# Fitting a nanobody to a helix and its neighboring strand

How can a binder grip a surface where charged side chains, small hydrophobic patches and bare backbone lie side by side? Polar groups give up water when covered and need new partners, while nonpolar groups need a close fit. A helix, loop and strand on an antibiotic biosynthesis monooxygenase from Lentisphaerota pose this problem for a nanobody.

Target sequence: MIYVLATSELNEGCKEKFLEIVKANVPKVLAEEGCIMYTPTVDFPSGLSAQKEVRANSVTFIEGWESMDHLMKHLQSAHMAEFRKNVNGMRKSSTMNVVTPA

Starting nanobody: QVQLQESGGGLVQAGGSLRLSCAASGYTDSDVLDAWYRQAPGKEREFVAAIYDDGSTWYADSVKGRFTISRDNAKNTVYLQMNSLKPEDTAVYYCAAIGYRSFPRKRYWGQGTQVTVSS

This is the structural model for those sequences.
Amino acid sequence: MIYVLATSELNEGCKEKFLEIVKANVPKVLAEEGCIMYTPTVDFPSGLSAQKEVRANSVTFIEGWESMDHLMKHLQSAHMAEFRKNVNGMRKSSTMNVVTPA
Amino acid sequence: QVQLQESGGGLVQAGGSLRLSCAASGYTDSDVLDAWYRQAPGKEREFVAAIYDDGSTWYADSVKGRFTISRDNAKNTVYLQMNSLKPEDTAVYYCAAIGYRSFPRKRYWGQGTQVTVSS
């Protein structure tokens, strides 16, 4: 069981188009073997002090995979290659945390 | 417990039409995404069509222009209108839903309905 938290910080003006391309790709990811969950999210204005910023140009993917092999297969898939091509130039930076239950 | 039940499958001649339905029960949340997938014998499950809660729709290239996904929120039911059916559309069709309030947002699957298109 592998969980992924992947955050992309987008260039200004790119969020709407980025999310449109994401929405086209999500159903393809959900068809992959071993995909438990694949959810793009945006920051929620919680008002909690521990949330230091509501990041206007960030998209966080919350993912679940049955194994590391399934995650690797996902990253190497044709639809993910197409996704990376279609969003080329839209992302300023990204981070990834790959985690497992303690 | 969320349950999804497909109906409307069957045998149809090539060029014919079918309408699949997916009824949700035990569901207390709005869907973010409703989708249809299909699996032919010996093949991997593939995406067919999706509809988001904002009404936007997405289709696999192989069905674009022939299939239409729609949703009736009052009935908690998602439809797949399949026109101009071909033998290669023969598969078990599954509906899937992602709940708005689930955390992590879980995908729920139906048990499937058989569609057979004869040449």

Every structure here is predicted, and every verdict on binding is computed from the modelled interface rather than measured. Positions are numbered sequentially along each chain, without an antibody numbering scheme. Each design is compared with the parent sequence, meaning the best one so far.

## CDR1 and CDR2 along the helix

The first design changes L to Y at position 33 in CDR1, where leucine grazes the target's V26 and L30. It is strongly disfavored by the calculation. No reliable binding arrangement emerges, so the reason is uncertain, but the ring may be too bulky here.

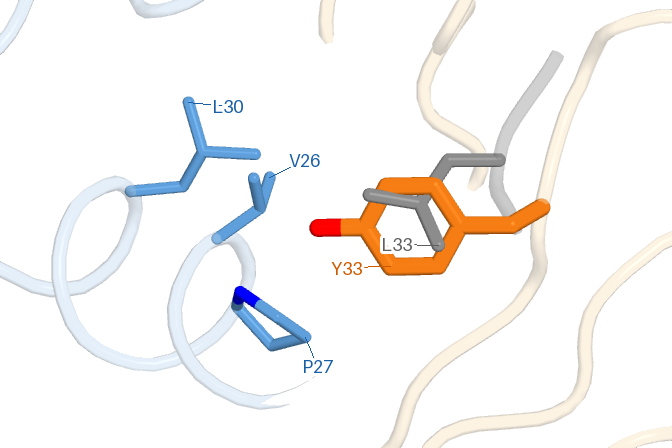
L to Y at position 33, with the old side chain gray, the new one orange, and target residues V26, P27 and L30 blue. These views use one predicted model apiece and draw its polar contacts as dashes; the text follows the consensus of the predictions, so the two can differ.

In CDR2, Y to Q at position 52 comes together with D to E at position 54. The parent's Y52 lies against the target's K23 and hydrogen bonds to its backbone, while D54 forms a salt bridge with the same lysine. Predicted affinity is lower, and the nanobody's placement becomes uncertain. Losing the ring may matter, though this design cannot separate the mutations.

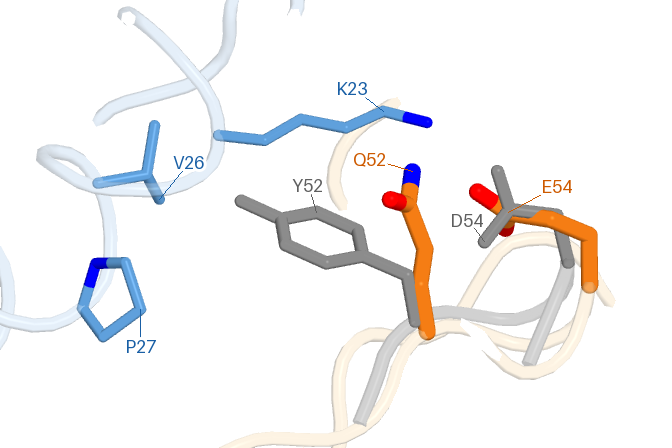
Y to Q at position 52 and D to E at position 54, laid onto the parent's pose beside target K23, V26 and P27.

Changing L to I at position 33 alters the shape of the side chain that brushes target V26 and L30. This design underperforms in silico and yields no dependable pose. Isoleucine is as large as leucine but branches closer to the backbone, which may suit the space less well.

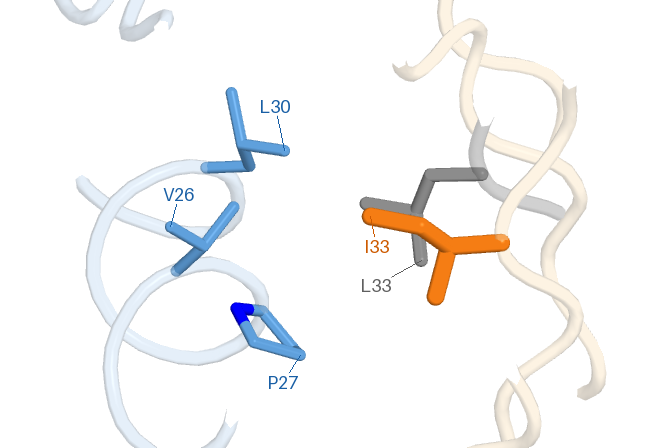
L to I at position 33, near target V26, P27 and L30.

## CDR3 at the strand

The binder's R105 rests against M37 and T39 of the target strand. With R to K at position 105, predicted affinity falls, and the complex cannot be modelled with confidence. Since the charge is preserved, arginine's reach or flat guanidinium group is plausibly what counts. The starting design remains the parent sequence.

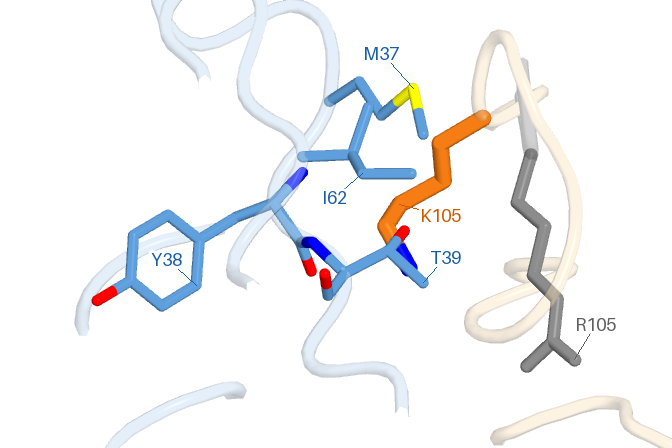
R to K at position 105, laid onto the parent's pose beside target M37, Y38, T39 and I62.

## The two ends of the helix

The next mutation is W to Y at position 58 in CDR2, where tryptophan covers the target's E20, K23 and A24. The calculation strongly favors it, and it enters the parent sequence. Y58 still lies against K23 and A24 and hydrogen bonds to E20, while the binder's S56 gains a hydrogen bond to K23. A smaller aromatic ring may let CDR2 settle better, with possible help from these bonds.

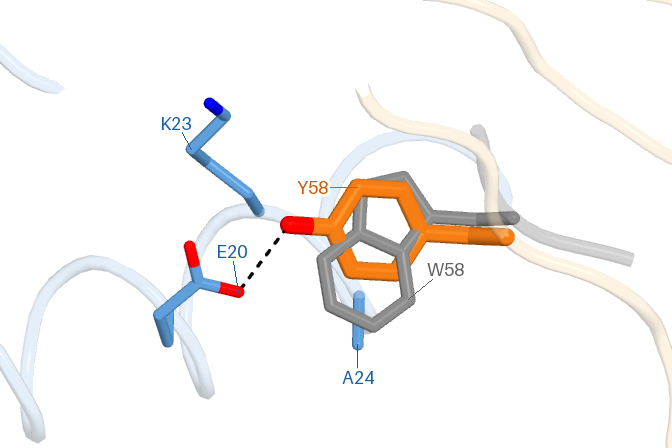
W to Y at position 58, with target E20, K23 and A24.

At the helix's other end, I to F at position 98 changes a CDR3 residue that touches target L30. This design outperforms the parent in silico and is carried forward. F98 also contacts L30. Elsewhere, the binder's W109 gains contact with target A31, and its P104 loses contact with target M37. The ring may cover the leucine better while shifting nearby packing.

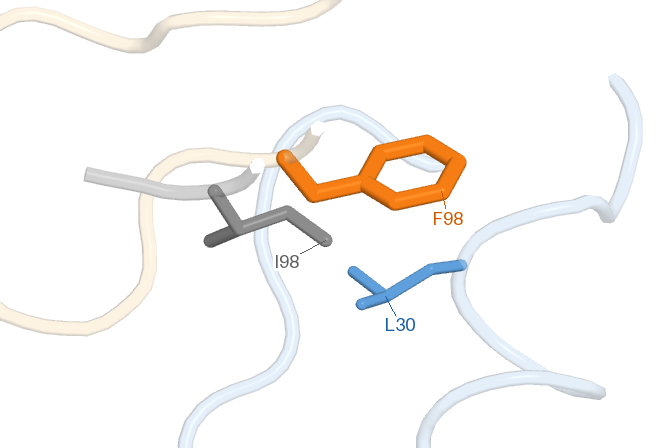
I to F at position 98, beside target L30.

## The middle of the helix

Y to R at position 52 replaces the tyrosine that leans on target K23 and bonds to its backbone. Predicted affinity is much lower, with no trustworthy pose. Arginine removes the aromatic ring and brings a positive charge near the lysine, either of which could be costly.

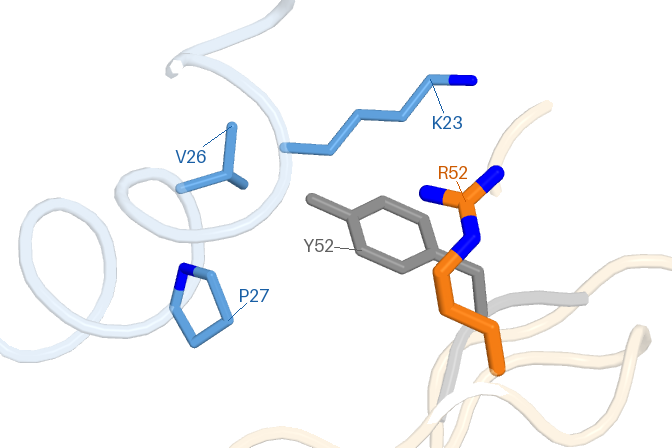
Y to R at position 52, with target K23, V26 and P27.

In the current parent, L33 sits against the target's P27. A design with L to K at position 33 underperforms badly in silico. The lysine only skims target P27 and L30, so it probably gives up packing while placing a charge in nonpolar surroundings.

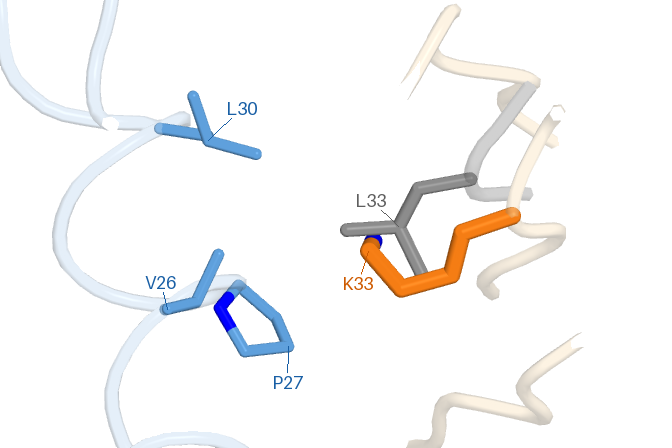
L to K at position 33, near target V26, P27 and L30.

## The loop backbone and the helix face

R to W at position 107 replaces a CDR3 arginine that hydrogen bonds to the backbone of target L30 and C35. The mutation is heavily disfavored by the calculation. Tryptophan bonds to and packs against L30, and the binder's P104 now meets target I36, but the C35 bond is gone. A rigid indole probably cannot serve this stretch of backbone as a flexible, charged donor can.

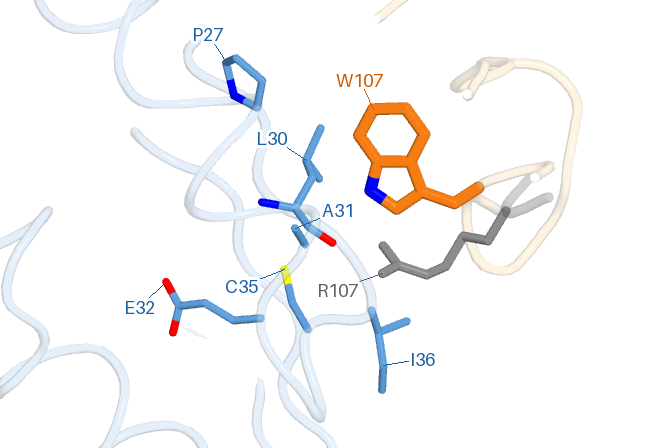
R to W at position 107, with target L30, A31, E32, C35 and I36.

Another design pairs A to M at position 50 with Y to Q at position 58. In the parent, A50 touches target P27, while Y58 covers target E20, K23 and A24 and hydrogen bonds to E20. Predicted affinity drops sharply, and no convincing complex forms in the model. Methionine may crowd the proline, glutamine may lack the needed flat surface, or both.

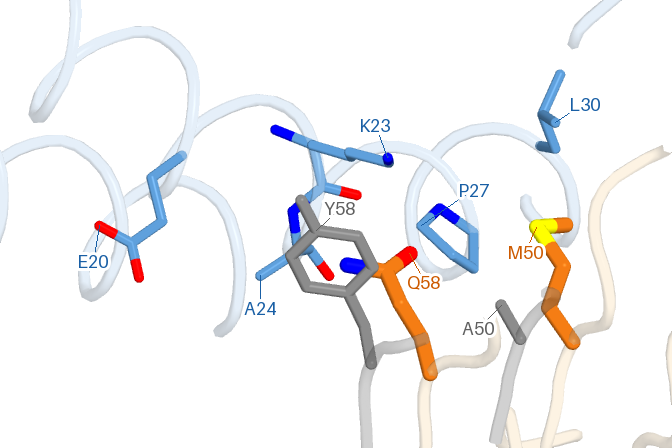
A to M at position 50 and Y to Q at position 58, with target E20, K23, A24, P27 and L30.

Y to F at position 58 is then combined with R to K at position 107. The old tyrosine hydrogen bonds to target E20, and the old arginine to the backbone of L30 and C35. The pair is favored by the calculation, and both join the parent sequence. F58 keeps the packing against E20, K23 and A24 without the hydrogen bond. K107 bonds to the backbone of E32 as well as L30 and C35, although the binder's Y37 loses its packing against P27. Lysine's compact ammonium group may nest well among backbone carbonyls, but neither mutation can be credited alone.

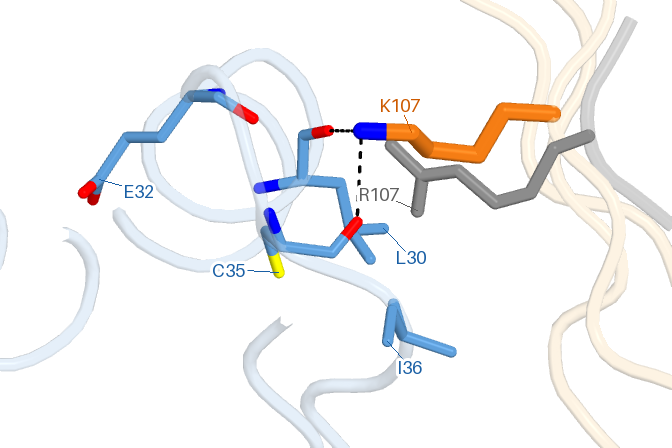
R to K at position 107, with target L30, E32, C35 and I36.

## Around the target's K23 and P27

S to Y at position 56 changes a CDR2 serine that lies just within reach of target K23. The design underperforms by a wide margin in silico. Y56 packs against K23, but the binder's F58 loses target E20, and its R45 loses a hydrogen bond to the backbone of A31. Such scattered losses suggest that the added bulk tilts the nanobody.

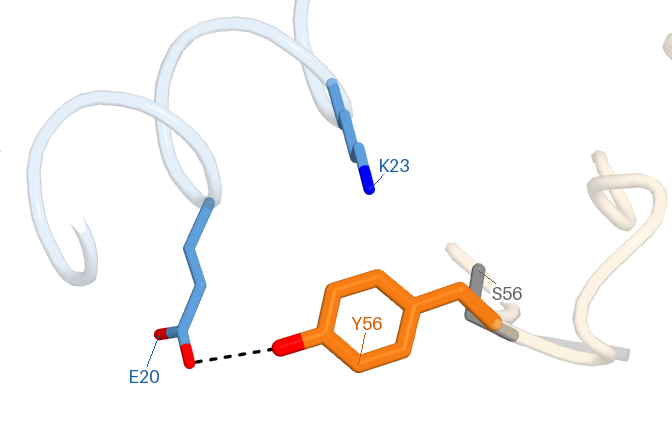
S to Y at position 56, near target E20 and K23.

With L to W at position 33, the leucine resting on target P27 becomes an indole. Predicted affinity is far lower. W33 spreads over V26, P27 and L30, and the binder's Y37 regains its packing against P27. However, R45 and K107 lose their bonds to the backbone of target A31 and E32, respectively, and R105 no longer packs against M37. The large ring may act as a wedge, gaining local contact at the expense of the wider interface.

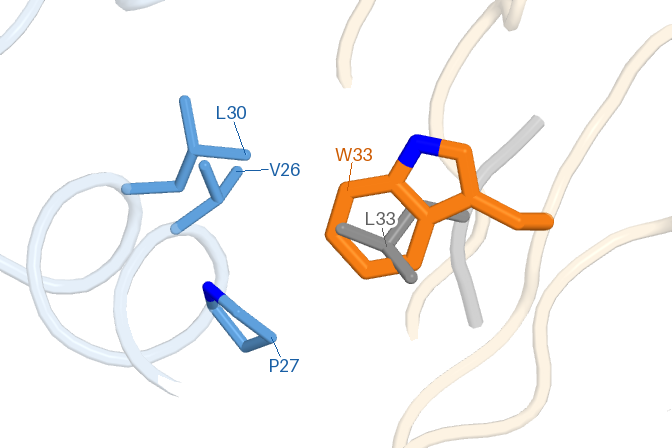
L to W at position 33, with target V26, P27 and L30.

Y to F at position 52 and D to M at position 54 together alter the residues that hold target K23 by a backbone hydrogen bond and a salt bridge. The calculation disfavors this design. F52 lies against K23, V26 and P27 without the hydrogen bond, M54 finds no lasting partner, and the binder's L33 loses P27. The added nonpolar contact apparently fails to repay these losses, though each mutation's share is unknown.

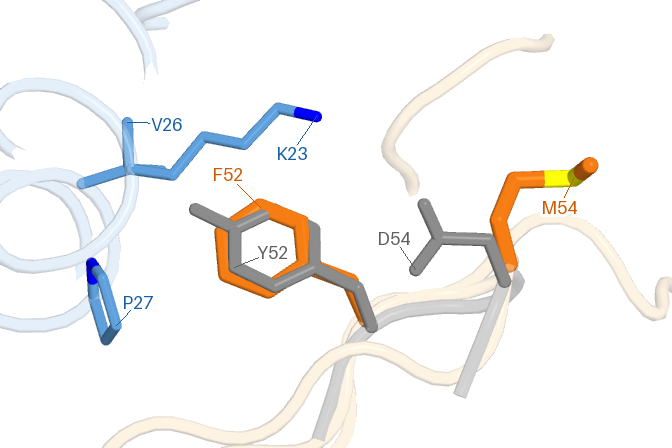
Y to F at position 52 and D to M at position 54, beside target K23, V26 and P27.

Y to V at position 52 puts a branched aliphatic group in place of the tyrosine on target K23. This design greatly underperforms in silico, and its pose is unresolved. Valine has neither the ring's reach nor its hydroxyl, which probably explains the result.

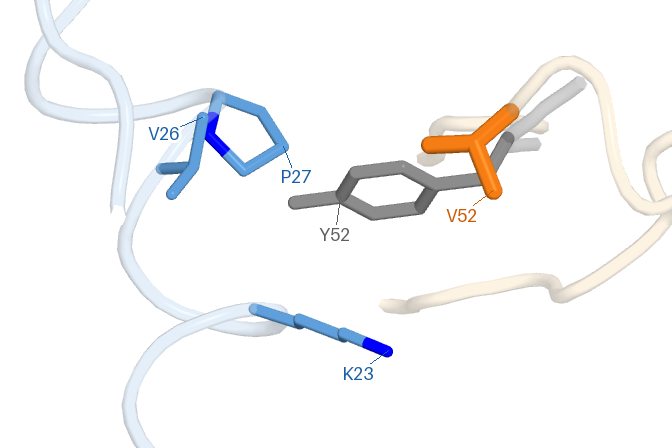
Y to V at position 52, with target K23, V26 and P27.

On its own, D to E at position 54 lengthens the acid paired with target K23. Predicted affinity is essentially unchanged, and the parent keeps aspartate. E54 preserves the salt bridge, presumably because both side chains can flex. This points to glutamine at position 52 as the likelier cost in the earlier pairing with E54, although the parent differed then.

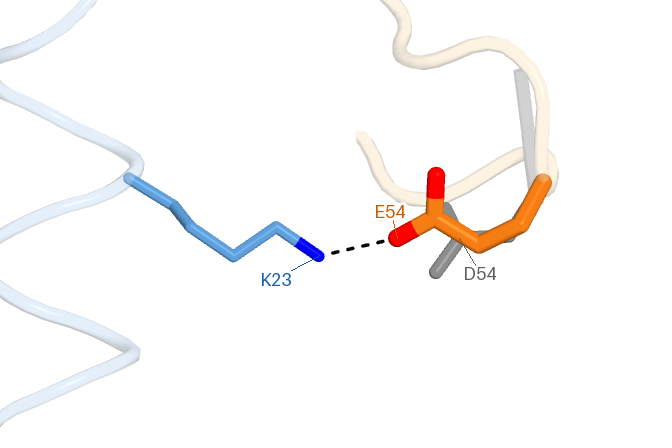
D to E at position 54, beside target K23.

## The whole interface

The best design overall differs from the start by W to F at position 58, I to F at position 98 and R to K at position 107. Its predicted affinity is much higher than the starting design's, and its interface is modelled with confidence.

Best design: QVQLQESGGGLVQAGGSLRLSCAASGYTDSDVLDAWYRQAPGKEREFVAAIYDDGSTFYADSVKGRFTISRDNAKNTVYLQMNSLKPEDTAVYYCAAFGYRSFPRKKYWGQGTQVTVSS

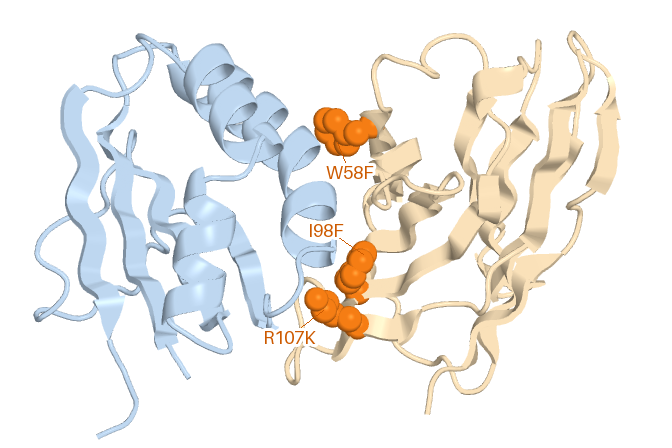
The whole final complex, with the target pale blue, the binder pale orange, and side chains that differ from the start as orange spheres.

Along the target helix, the predictions favor side chains of carefully matched size: a single aromatic ring at binder position 58 over E20, K23 and A24, phenylalanine at 98 against L30, and leucine at 33 against P27. Alanine at 50 also meets that proline, though it is never varied alone. Around target K23, they favor tyrosine at 52 and an acid of either length at 54.

At the loop and strand, the preferred design has lysine at 107 donating hydrogen bonds to the backbone, arginine at 105 meeting target M37 and T39, and F103 also touching M37. The nanobody's framework residues Y37, R45, F47 and W109, none of them varied, complete the modelled interface around target P27, K28 and A31.

The predictions argue against large rings at 33, 56 and 107, against lysine or isoleucine at 33, and against giving up tyrosine at 52 or arginine at 105. They favor added packing where it leaves the hydrogen bonds to the target's backbone intact.